Biochemist: Which surface of the target does this binder cover?

Structural biologist: A patch of strands and neighboring loops on acetaldehyde dehydrogenase from Pseudomonadota. The 83-residue minibinder lays its first and fourth helices across it. All structures and binding outcomes here are computed predictions, not measurements.

Biochemist: The target sequence is: MVKRVVATEASLALIERLKAKHGTALMFFQSAGCCDGSAPMCYLIGELSVGRYDILLGEIGGCQFYINQSHFEYWKNTQLIIDVTSGSGSTFSLEGPENVCFITRSRLFSDEEWRTLPLLA

The starting binder is: PIDAPRILRQASALMRRAFGGELSDEFFDELMRALRESADAARSPEEFLRLFRERLFELKREFGVPERDAAELAELVALSAEQ

The predicted pose of the binder on its target:
């Protein structure tokens, strides 16, 4: 079954390092971005309230991954592939002190994949 | 209605984790004042966000806060206000 969000091995390894450092209660939120484009942000659960306009897009590395409903309209035809690159990311994202950042790569779903995707709330 | 006390608690906690002791107490105080004043003046969530963004970007210039940090803070406040 195809998923709307997946993670590379590099992302999974980084998530494990963050869990070792901060505890297992982590979450992700796909930021809309202002100046540097959209990016996945990693928070401690509870630091960002998940509201009625936020969609649970899936799970990566055992962590729930959310996106705002209006932002989702721009991504709905693509699979989000969470990867890691070197350099400075967001000050608010937990991986910052590791001198790496989570990034979102994307690909279009095929027509067959699109037909089989589960409906979202 | 804007739940300013909740937004203030959330923003403060994230800023303390993200910056440690790097930002000045004056900036934190002015930011918390801006949140409170915008919530008091606004009649809708949309008006609150507009007022807060205007004040935030004034404060960012005054205190030399990087554009990205100000933009991400504005997004965090907007997401919290949607609760």
């Amino acid at each position: 079954m195809v998923k709307r969000v997946v993670a590379t091995e590099a992302s999974l390894a980084l998530i494990e390092r963050l869990k070792a450092k901060h505890g297992t209660a982590l979450m992700f939120f796909q930021s809309a971005g202002c100046c540097d484009g959209s990016a996945p942000m990693c928070y401690l659960i509870g630091e960002l309230s998940v509201g009625r306009y936020d969609i649970l897009l899936g799970e990566i590395g055992g962590c729930q991954f959310y996106i705002n409903q209006s932002h989702f309209e721009y991504w709905k035809n693509t699979q989000l592939i969470i990867d890691v690159t070197s350099g400075s990311g967001s000050t608010f994202s937990l991986e910052g002190p590791e001198n790496v950042c989570f990034i979102t790569r994307s690909r279009l779903f095929s027509d067959e994949e699109w037909r089989t995707l589960p409906l979202l709330a | 209605p804007i739940d300013a006390p909740r937004i203030l608690r959330q923003a403060s906690a994230l800023m303390r984790r993200a910056f440690g002791g790097e930002l000045s107490d004056e900036f934190f105080d002015e930011l918390m004042r801006a949140l409170r004043e915008s919530a008091d003046a606004a009649r809708s969530p949309e008006e609150f966000l507009r007022l807060f963004r205007e004040r935030l970007f004034e404060l960012k210039r005054e205190f030399g806060v990087p554009e990205r940090d100000a933009a991400e803070l504005a997004e965090l406040v907007a997401l919290s206000a949607e609760q």

Call the best design so far the template. What happens with leucine in place of its Arg17?

Structural biologist: The calculation disfavors it. Arg17, on helix 1, forms a salt bridge with target Glu47, hydrogen-bonds to the Phe92 backbone and rests against Leu94. The mutant has no reliable pose, plausibly because leucine cannot make those polar interactions.

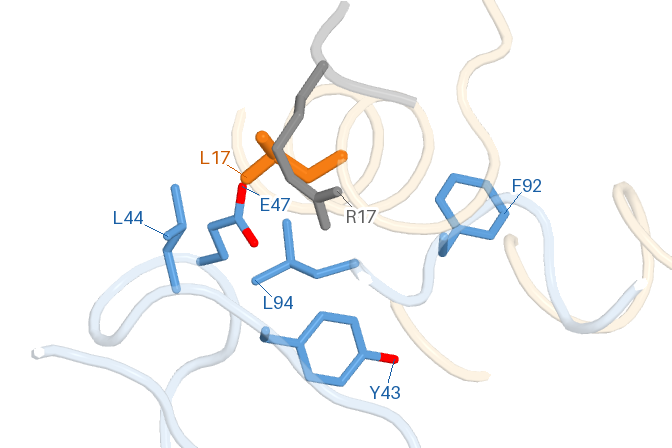
Leucine (orange) in place of Arg17 (gray), overlaid on the template's pose, with target Glu47, Phe92 and Leu94 in blue. Here and below, any dashes link polar atoms that lie close in one sampled model; a bond that most other predictions lack is treated as absent in the text.

Biochemist: And tyrosine in place of Leu14?

Structural biologist: It is disfavored. Leu14, also on helix 1, sits against target Tyr43 and Glu47. A larger ring may crowd that spot, though the mutant's placement is too uncertain to confirm it.

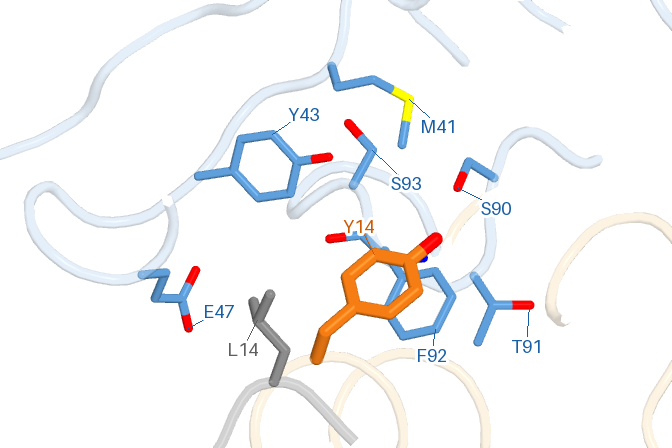
Tyrosine in place of Leu14, overlaid on the template's pose near target Tyr43, Glu47 and Phe92.

Biochemist: What about tyrosine in place of Asp69?

Structural biologist: The calculation favors the template. Asp69, on helix 4, hydrogen-bonds to Thr91 in a target loop. No dependable pose emerges with tyrosine, which probably cannot reproduce the short carboxylate's bonding geometry.

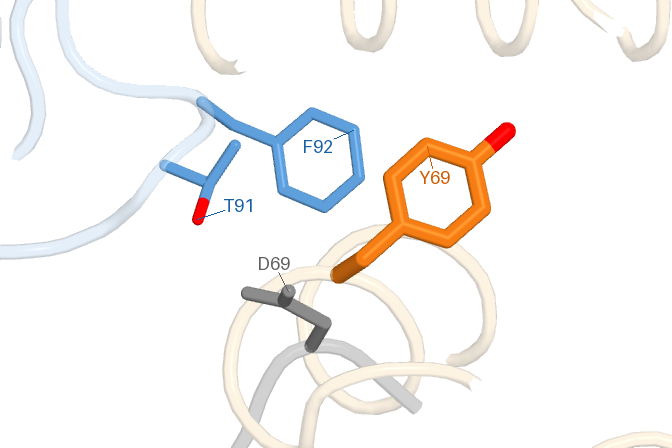
Tyrosine in place of Asp69, superimposed on the template's pose beside target Thr91 and Phe92.

Biochemist: Leucine in place of Ala18, with arginine in place of Glu75?

Structural biologist: That pair is disfavored, and its position on the target is unresolved. Ala18 lies against target Thr91 and Phe92, while Glu75, on helix 4, hydrogen-bonds to target Ser31 and the Ala32 backbone. Either the added bulk or the reversed charge could be responsible.

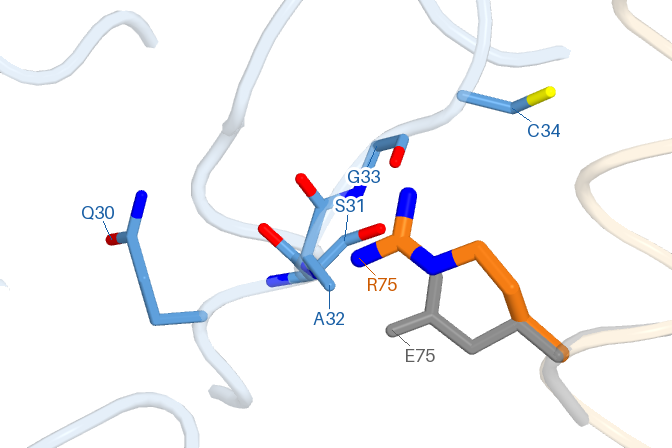
Arginine in place of Glu75, overlaid on the template's pose near target Ser31 and Ala32.

Biochemist: How about phenylalanine in place of both Arg6 and Leu14?

Structural biologist: This mutant is disfavored too. Arg6, on helix 1, only grazes target Ser49, whereas Leu14 sits in the interface. I suspect the ring at 14, given the tyrosine result, but there is no trustworthy pose and neither substitution is isolated.

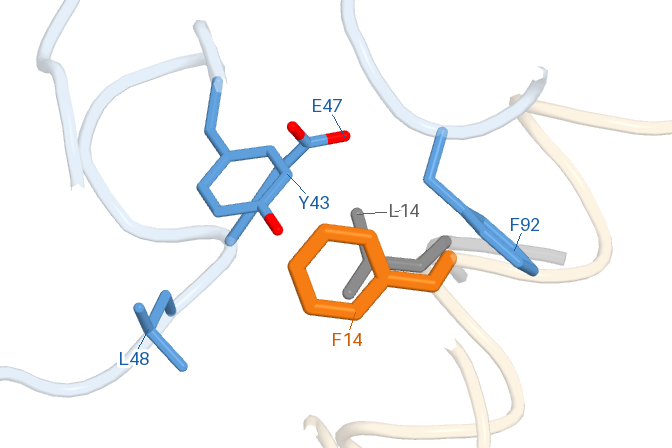
Phenylalanine in place of Leu14, with target Tyr43, Glu47, Leu48 and Phe92.

Biochemist: Arginine in place of Met15, and valine in place of Leu73?

Structural biologist: The calculation disfavors them, so the starting design remains the template. Met15 brushes target Phe92 from helix 1, and Leu73 presses on it from helix 4. The mutant cannot be placed reliably; adding charge and shortening a hydrophobic side chain could each leave that ring less well accommodated.

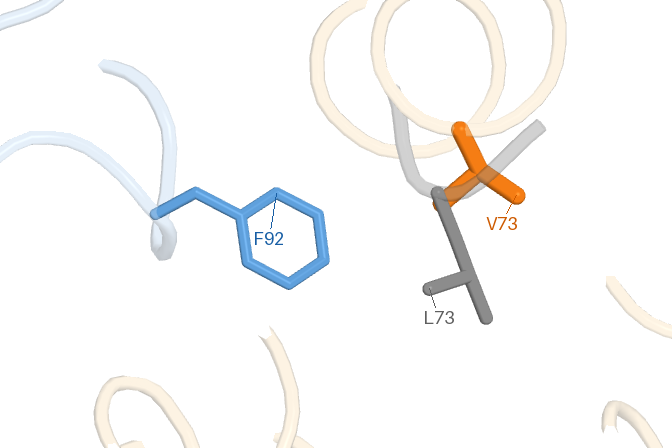
Valine in place of Leu73, beside target Phe92.

Biochemist: Leucine in place of Met15, with glutamine in place of Glu82?

Structural biologist: These are strongly favored, and both enter the template. Leu15 settles against target Phe92, which methionine scarcely reaches. Glu82, on helix 4, holds a negative charge near target Asp54; neutral Gln82 instead lies against target Tyr53 and hydrogen-bonds to Asn68. Binder Leu79 trades target Leu48 for Asn68, and binder Leu76 loses target Tyr43. Better packing and relief of repulsion are both plausible causes, and their shares cannot be separated.

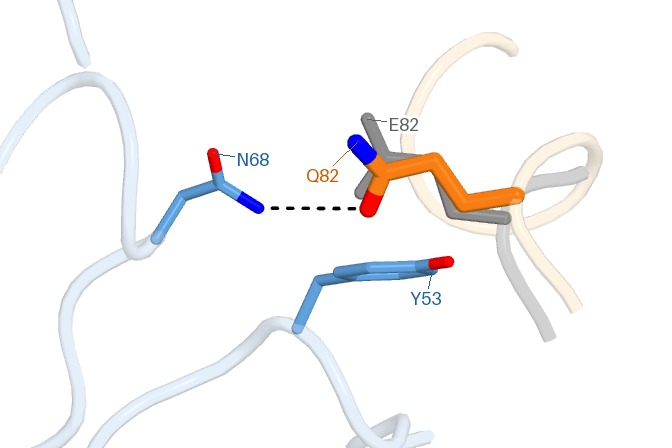
Glutamine in place of Glu82, with target Tyr53 and Asn68.

Biochemist: What does tyrosine in place of Arg17 do, alongside glutamate in place of Leu76?

Structural biologist: The calculation strongly disfavors the combination and finds no convincing pose. Tyrosine cannot keep the salt bridge to target Glu47. Leu76, on helix 4, touches target Leu48 and Phe92, nonpolar surroundings where a carboxylate is probably costly.

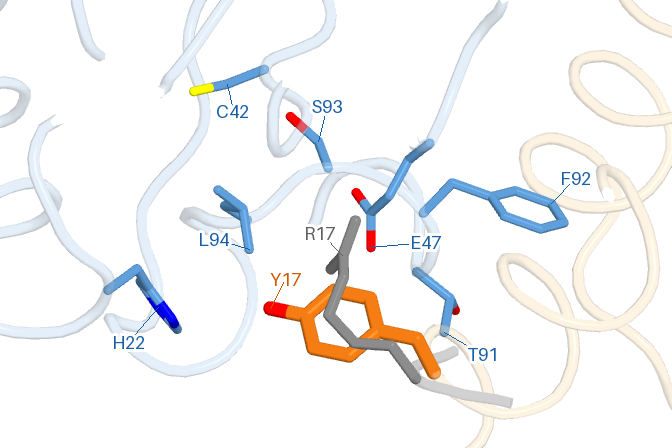
Tyrosine in place of Arg17, overlaid on the template's pose near target Glu47, Phe92 and Leu94.

Biochemist: Lysine in place of Leu73, and isoleucine in place of Leu76?

Structural biologist: They are heavily disfavored. Both leucines contact target Phe92 in the template. A charge beside that ring looks like the harsher change, but that is inference, since the mutant's pose is uncertain.

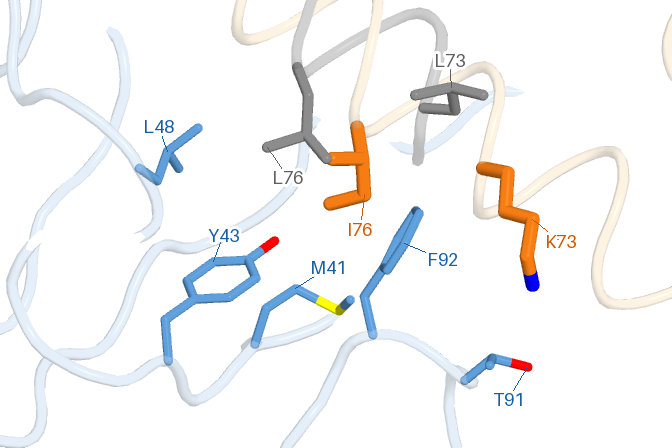
Lysine in place of Leu73 and isoleucine in place of Leu76, with target Leu48 and Phe92.

Biochemist: Leucine in place of Phe19, plus methionine in place of Leu79?

Structural biologist: The template is favored by a wide margin. Phe19, on helix 1, meets target Phe92, and Leu79, on helix 4, covers Phe29 and Asn68 on the target's strands. Both replacements are hydrophobic, yet no reliable pose results, suggesting that shape matters at one or both positions.

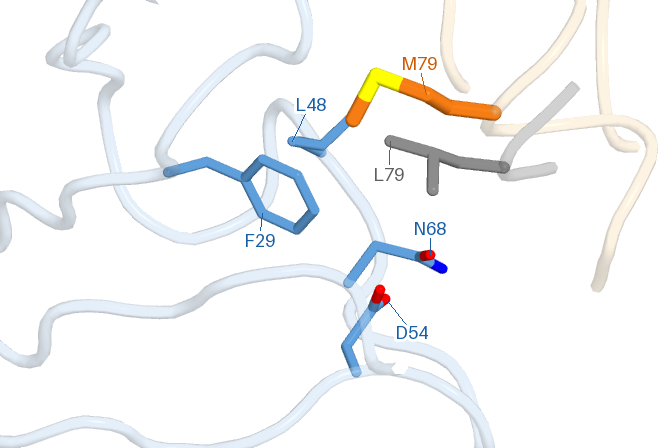
Methionine in place of Leu79, with target Phe29, Leu48 and Asn68.

Biochemist: And phenylalanine in place of Leu14, with threonine in place of Glu75?

Structural biologist: That is strongly disfavored, with no clear placement. In this template Leu14 fits against target Tyr43, Glu47 and Phe92. Phenylalanine may be too large there, and threonine may be too short to reach target Ser31 and Ala32.

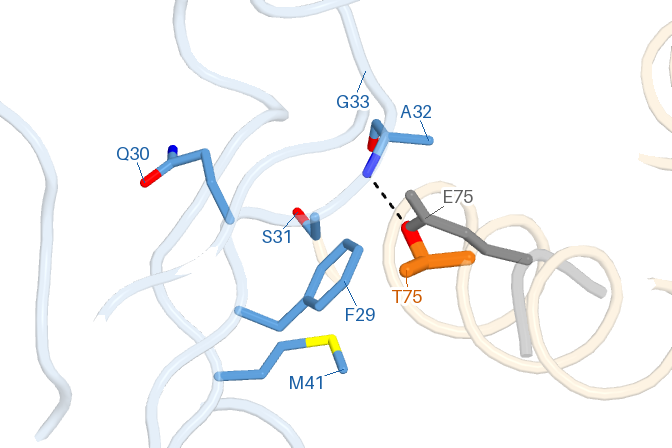
Threonine in place of Glu75, near target Ser31 and Ala32.

Biochemist: What about glycine in place of Asp69?

Structural biologist: The calculation disfavors it. Asp69 now hydrogen-bonds to the side chain and backbone of target Thr91 and touches Phe92; glycine only skims them. Binder Glu72 shifts from target Ser31 and Met41 to Ser90 and Thr91, while binder Arg68 loses target Ser90. The new hydrogen bonds from Glu72 to Thr91 apparently do not compensate, and glycine may also loosen the helix.

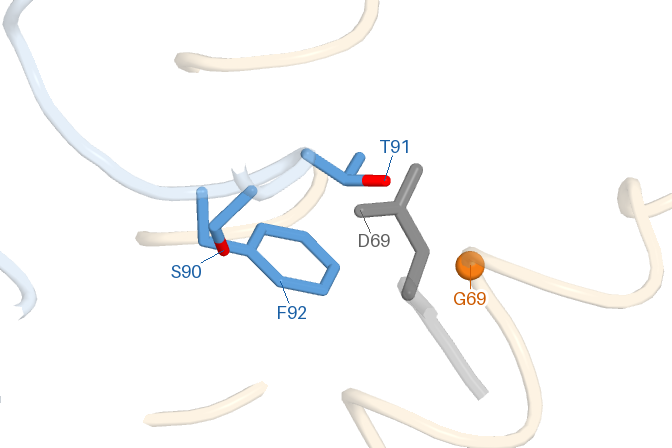
Glycine in place of Asp69, with target Ser90, Thr91 and Phe92.

Biochemist: Valine in place of Asp69, and asparagine in place of Gln83?

Structural biologist: This pair is strongly disfavored and lacks a dependable pose. Valine's side chain cannot hydrogen-bond to target Thr91. Gln83, at the binder's tip, bonds to the backbone of target Ser49, which the shorter asparagine might miss.

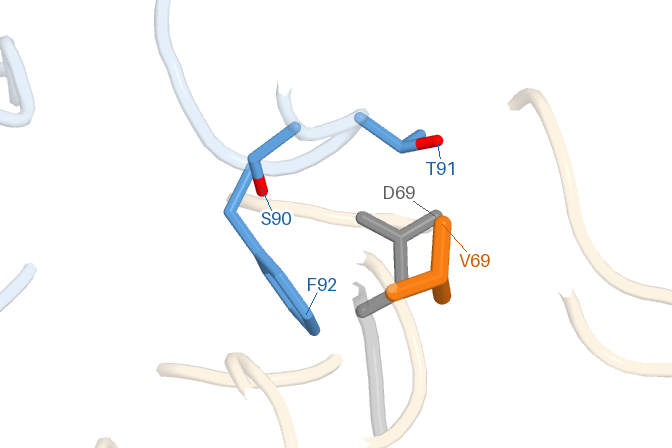
Valine in place of Asp69, superimposed on the template's pose near target Ser90, Thr91 and Phe92.

Biochemist: Tyrosine in place of Pro45, with isoleucine in place of Leu76?

Structural biologist: The calculation favors this mutant, which becomes the template. Position 45, on helix 3, has no persistent target contact with either residue. Ile76 keeps leucine's partners, target Leu48 and Phe92, and binder Leu79 regains Leu48. The contacts do little to explain the gain or assign it. Still, isoleucine is evidently acceptable here, which points toward Lys73 as the trouble in the earlier pairing.

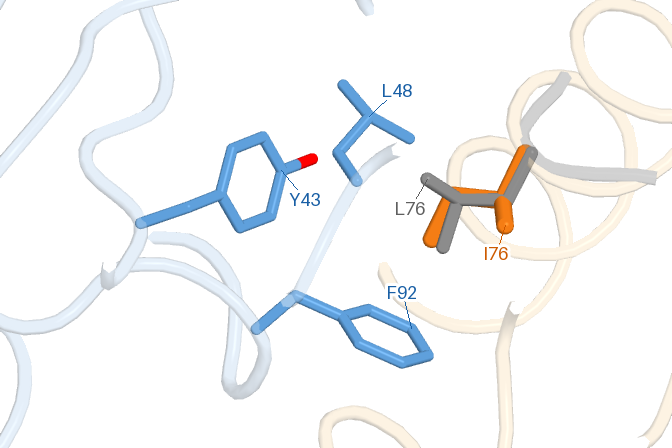
Isoleucine in place of Leu76, with target Tyr43, Leu48 and Phe92.

Biochemist: Histidine in place of Arg17, and threonine in place of the binder's Arg68?

Structural biologist: They are disfavored by a large margin. Arg68, on helix 4, runs along target Gly89 and Ser90 and hydrogen-bonds to the Ser88 backbone, while Arg17 pairs with target Glu47. The pose is unresolved, but these shorter, largely uncharged replacements probably cannot make the same connections.

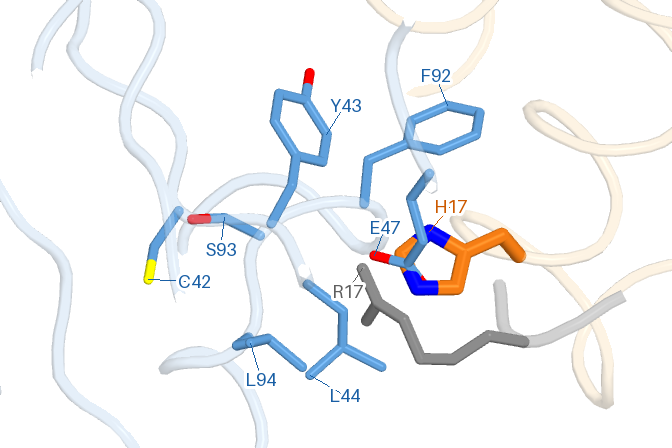
Histidine in place of Arg17, overlaid on the template's pose near target Glu47, Phe92 and Leu94.

Biochemist: How does histidine in place of Glu75 fare, with tyrosine in place of Gln82?

Structural biologist: The calculation strongly disfavors the mutant and cannot place it with certainty. Glu75 hydrogen-bonds to the backbone of target Ala32, and Gln82 to target Asn68. Rigid rings may fail to position their polar atoms as those flexible side chains do.

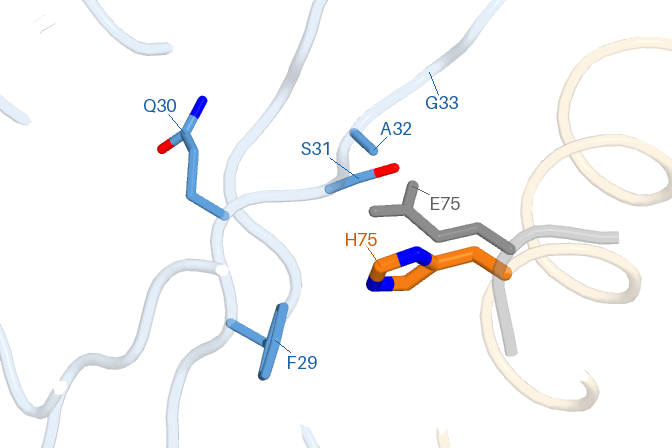
Histidine in place of Glu75, with target Ser31, Ala32 and Gly33.

Biochemist: Arginine in place of Leu14, plus asparagine in place of Ala71?

Structural biologist: That is heavily disfavored, again without a reliable pose. Ala71, on helix 4, only brushes target Cys34. Arginine at 14 could in principle pair with target Glu47, but may fit poorly beside Tyr43 and Phe92.

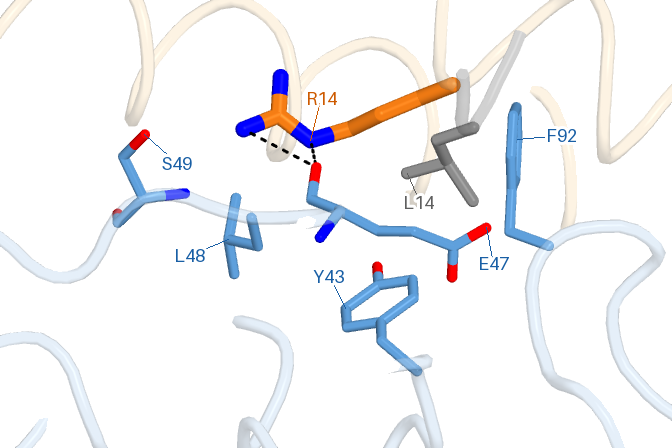
Arginine in place of Leu14, among target Tyr43, Glu47 and Phe92.

Biochemist: And asparagine in place of Ala11?

Structural biologist: It is favored by the calculation and joins the template. Ala11, on helix 1, has no lasting target contact, while asparagine lightly touches target Glu47 and Leu48. Binder Leu79 loses Leu48. A polar side chain may suit this edge of the interface, though such faint contacts do not really explain the gain.

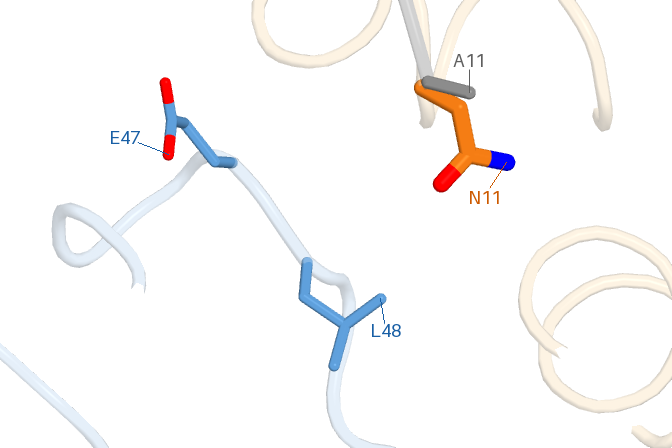
Asparagine in place of Ala11, near target Glu47 and Leu48.

Biochemist: Isoleucine in place of Leu14, with methionine in place of Glu72?

Structural biologist: The calculation strongly disfavors them. Ile14 retains leucine's contacts with target Tyr43, Glu47 and Phe92. Met72, on helix 4, lies against target Ser31, Met41 and Phe92, but lacks glutamate's hydrogen bonds to Ser31 and Tyr43. That loss is the likelier cause, although isoleucine's different branching may contribute.

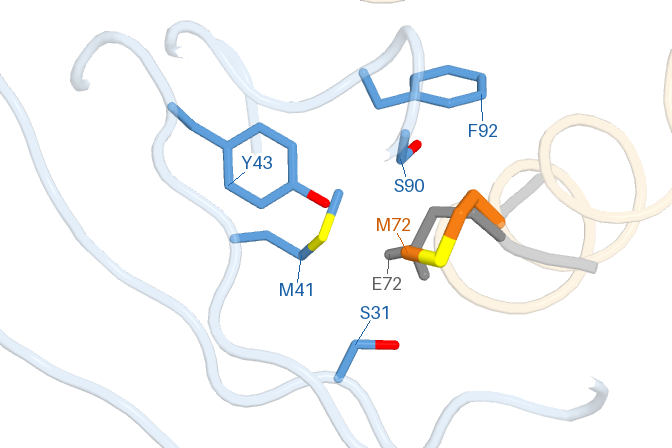
Methionine in place of Glu72, with target Ser31, Met41, Tyr43 and Phe92.

Biochemist: Which design is best overall?

Structural biologist: The one carrying Asn11, Leu15, Tyr45, Ile76 and Gln82. It is strongly favored over the start, and its interface is predicted with confidence. Its sequence is: PIDAPRILRQNSALLRRAFGGELSDEFFDELMRALRESADAARSYEEFLRLFRERLFELKREFGVPERDAAELAEIVALSAQQ

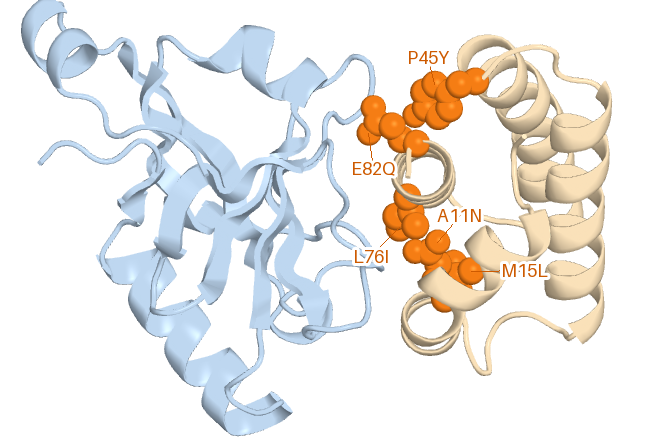
The whole final complex, with the target pale blue, the binder pale orange and side chains that differ from the start as orange spheres.

Biochemist: So what does this target want from a binder?

Structural biologist: The predictions favor a close hydrophobic fit around target Phe92, supplied by binder Leu14, Leu15, Ala18, Phe19, Leu73 and Ile76, with Leu79 covering target Phe29.

Around that core they favor polar side chains of suitable reach: arginine at 17 for target Glu47, aspartate at 69 for target Thr91, glutamate at 72 for target Ser31 and Tyr43, and glutamate at 75 for the backbone of target Ala32. At the edges, the preferred binder has Asn11, Arg68 along target Gly89 and Ser90, and glutamines at 82 and 83 bonding to target Asn68 and Ser49, respectively.

Many of these preferences rest on paired substitutions, so they are tentative individually. Taken together, the predictions argue against bulky residues at 14, new charges in the hydrophobic core, an acid beside target Asp54, and giving up the binder's hydrogen bonds for nonpolar contact.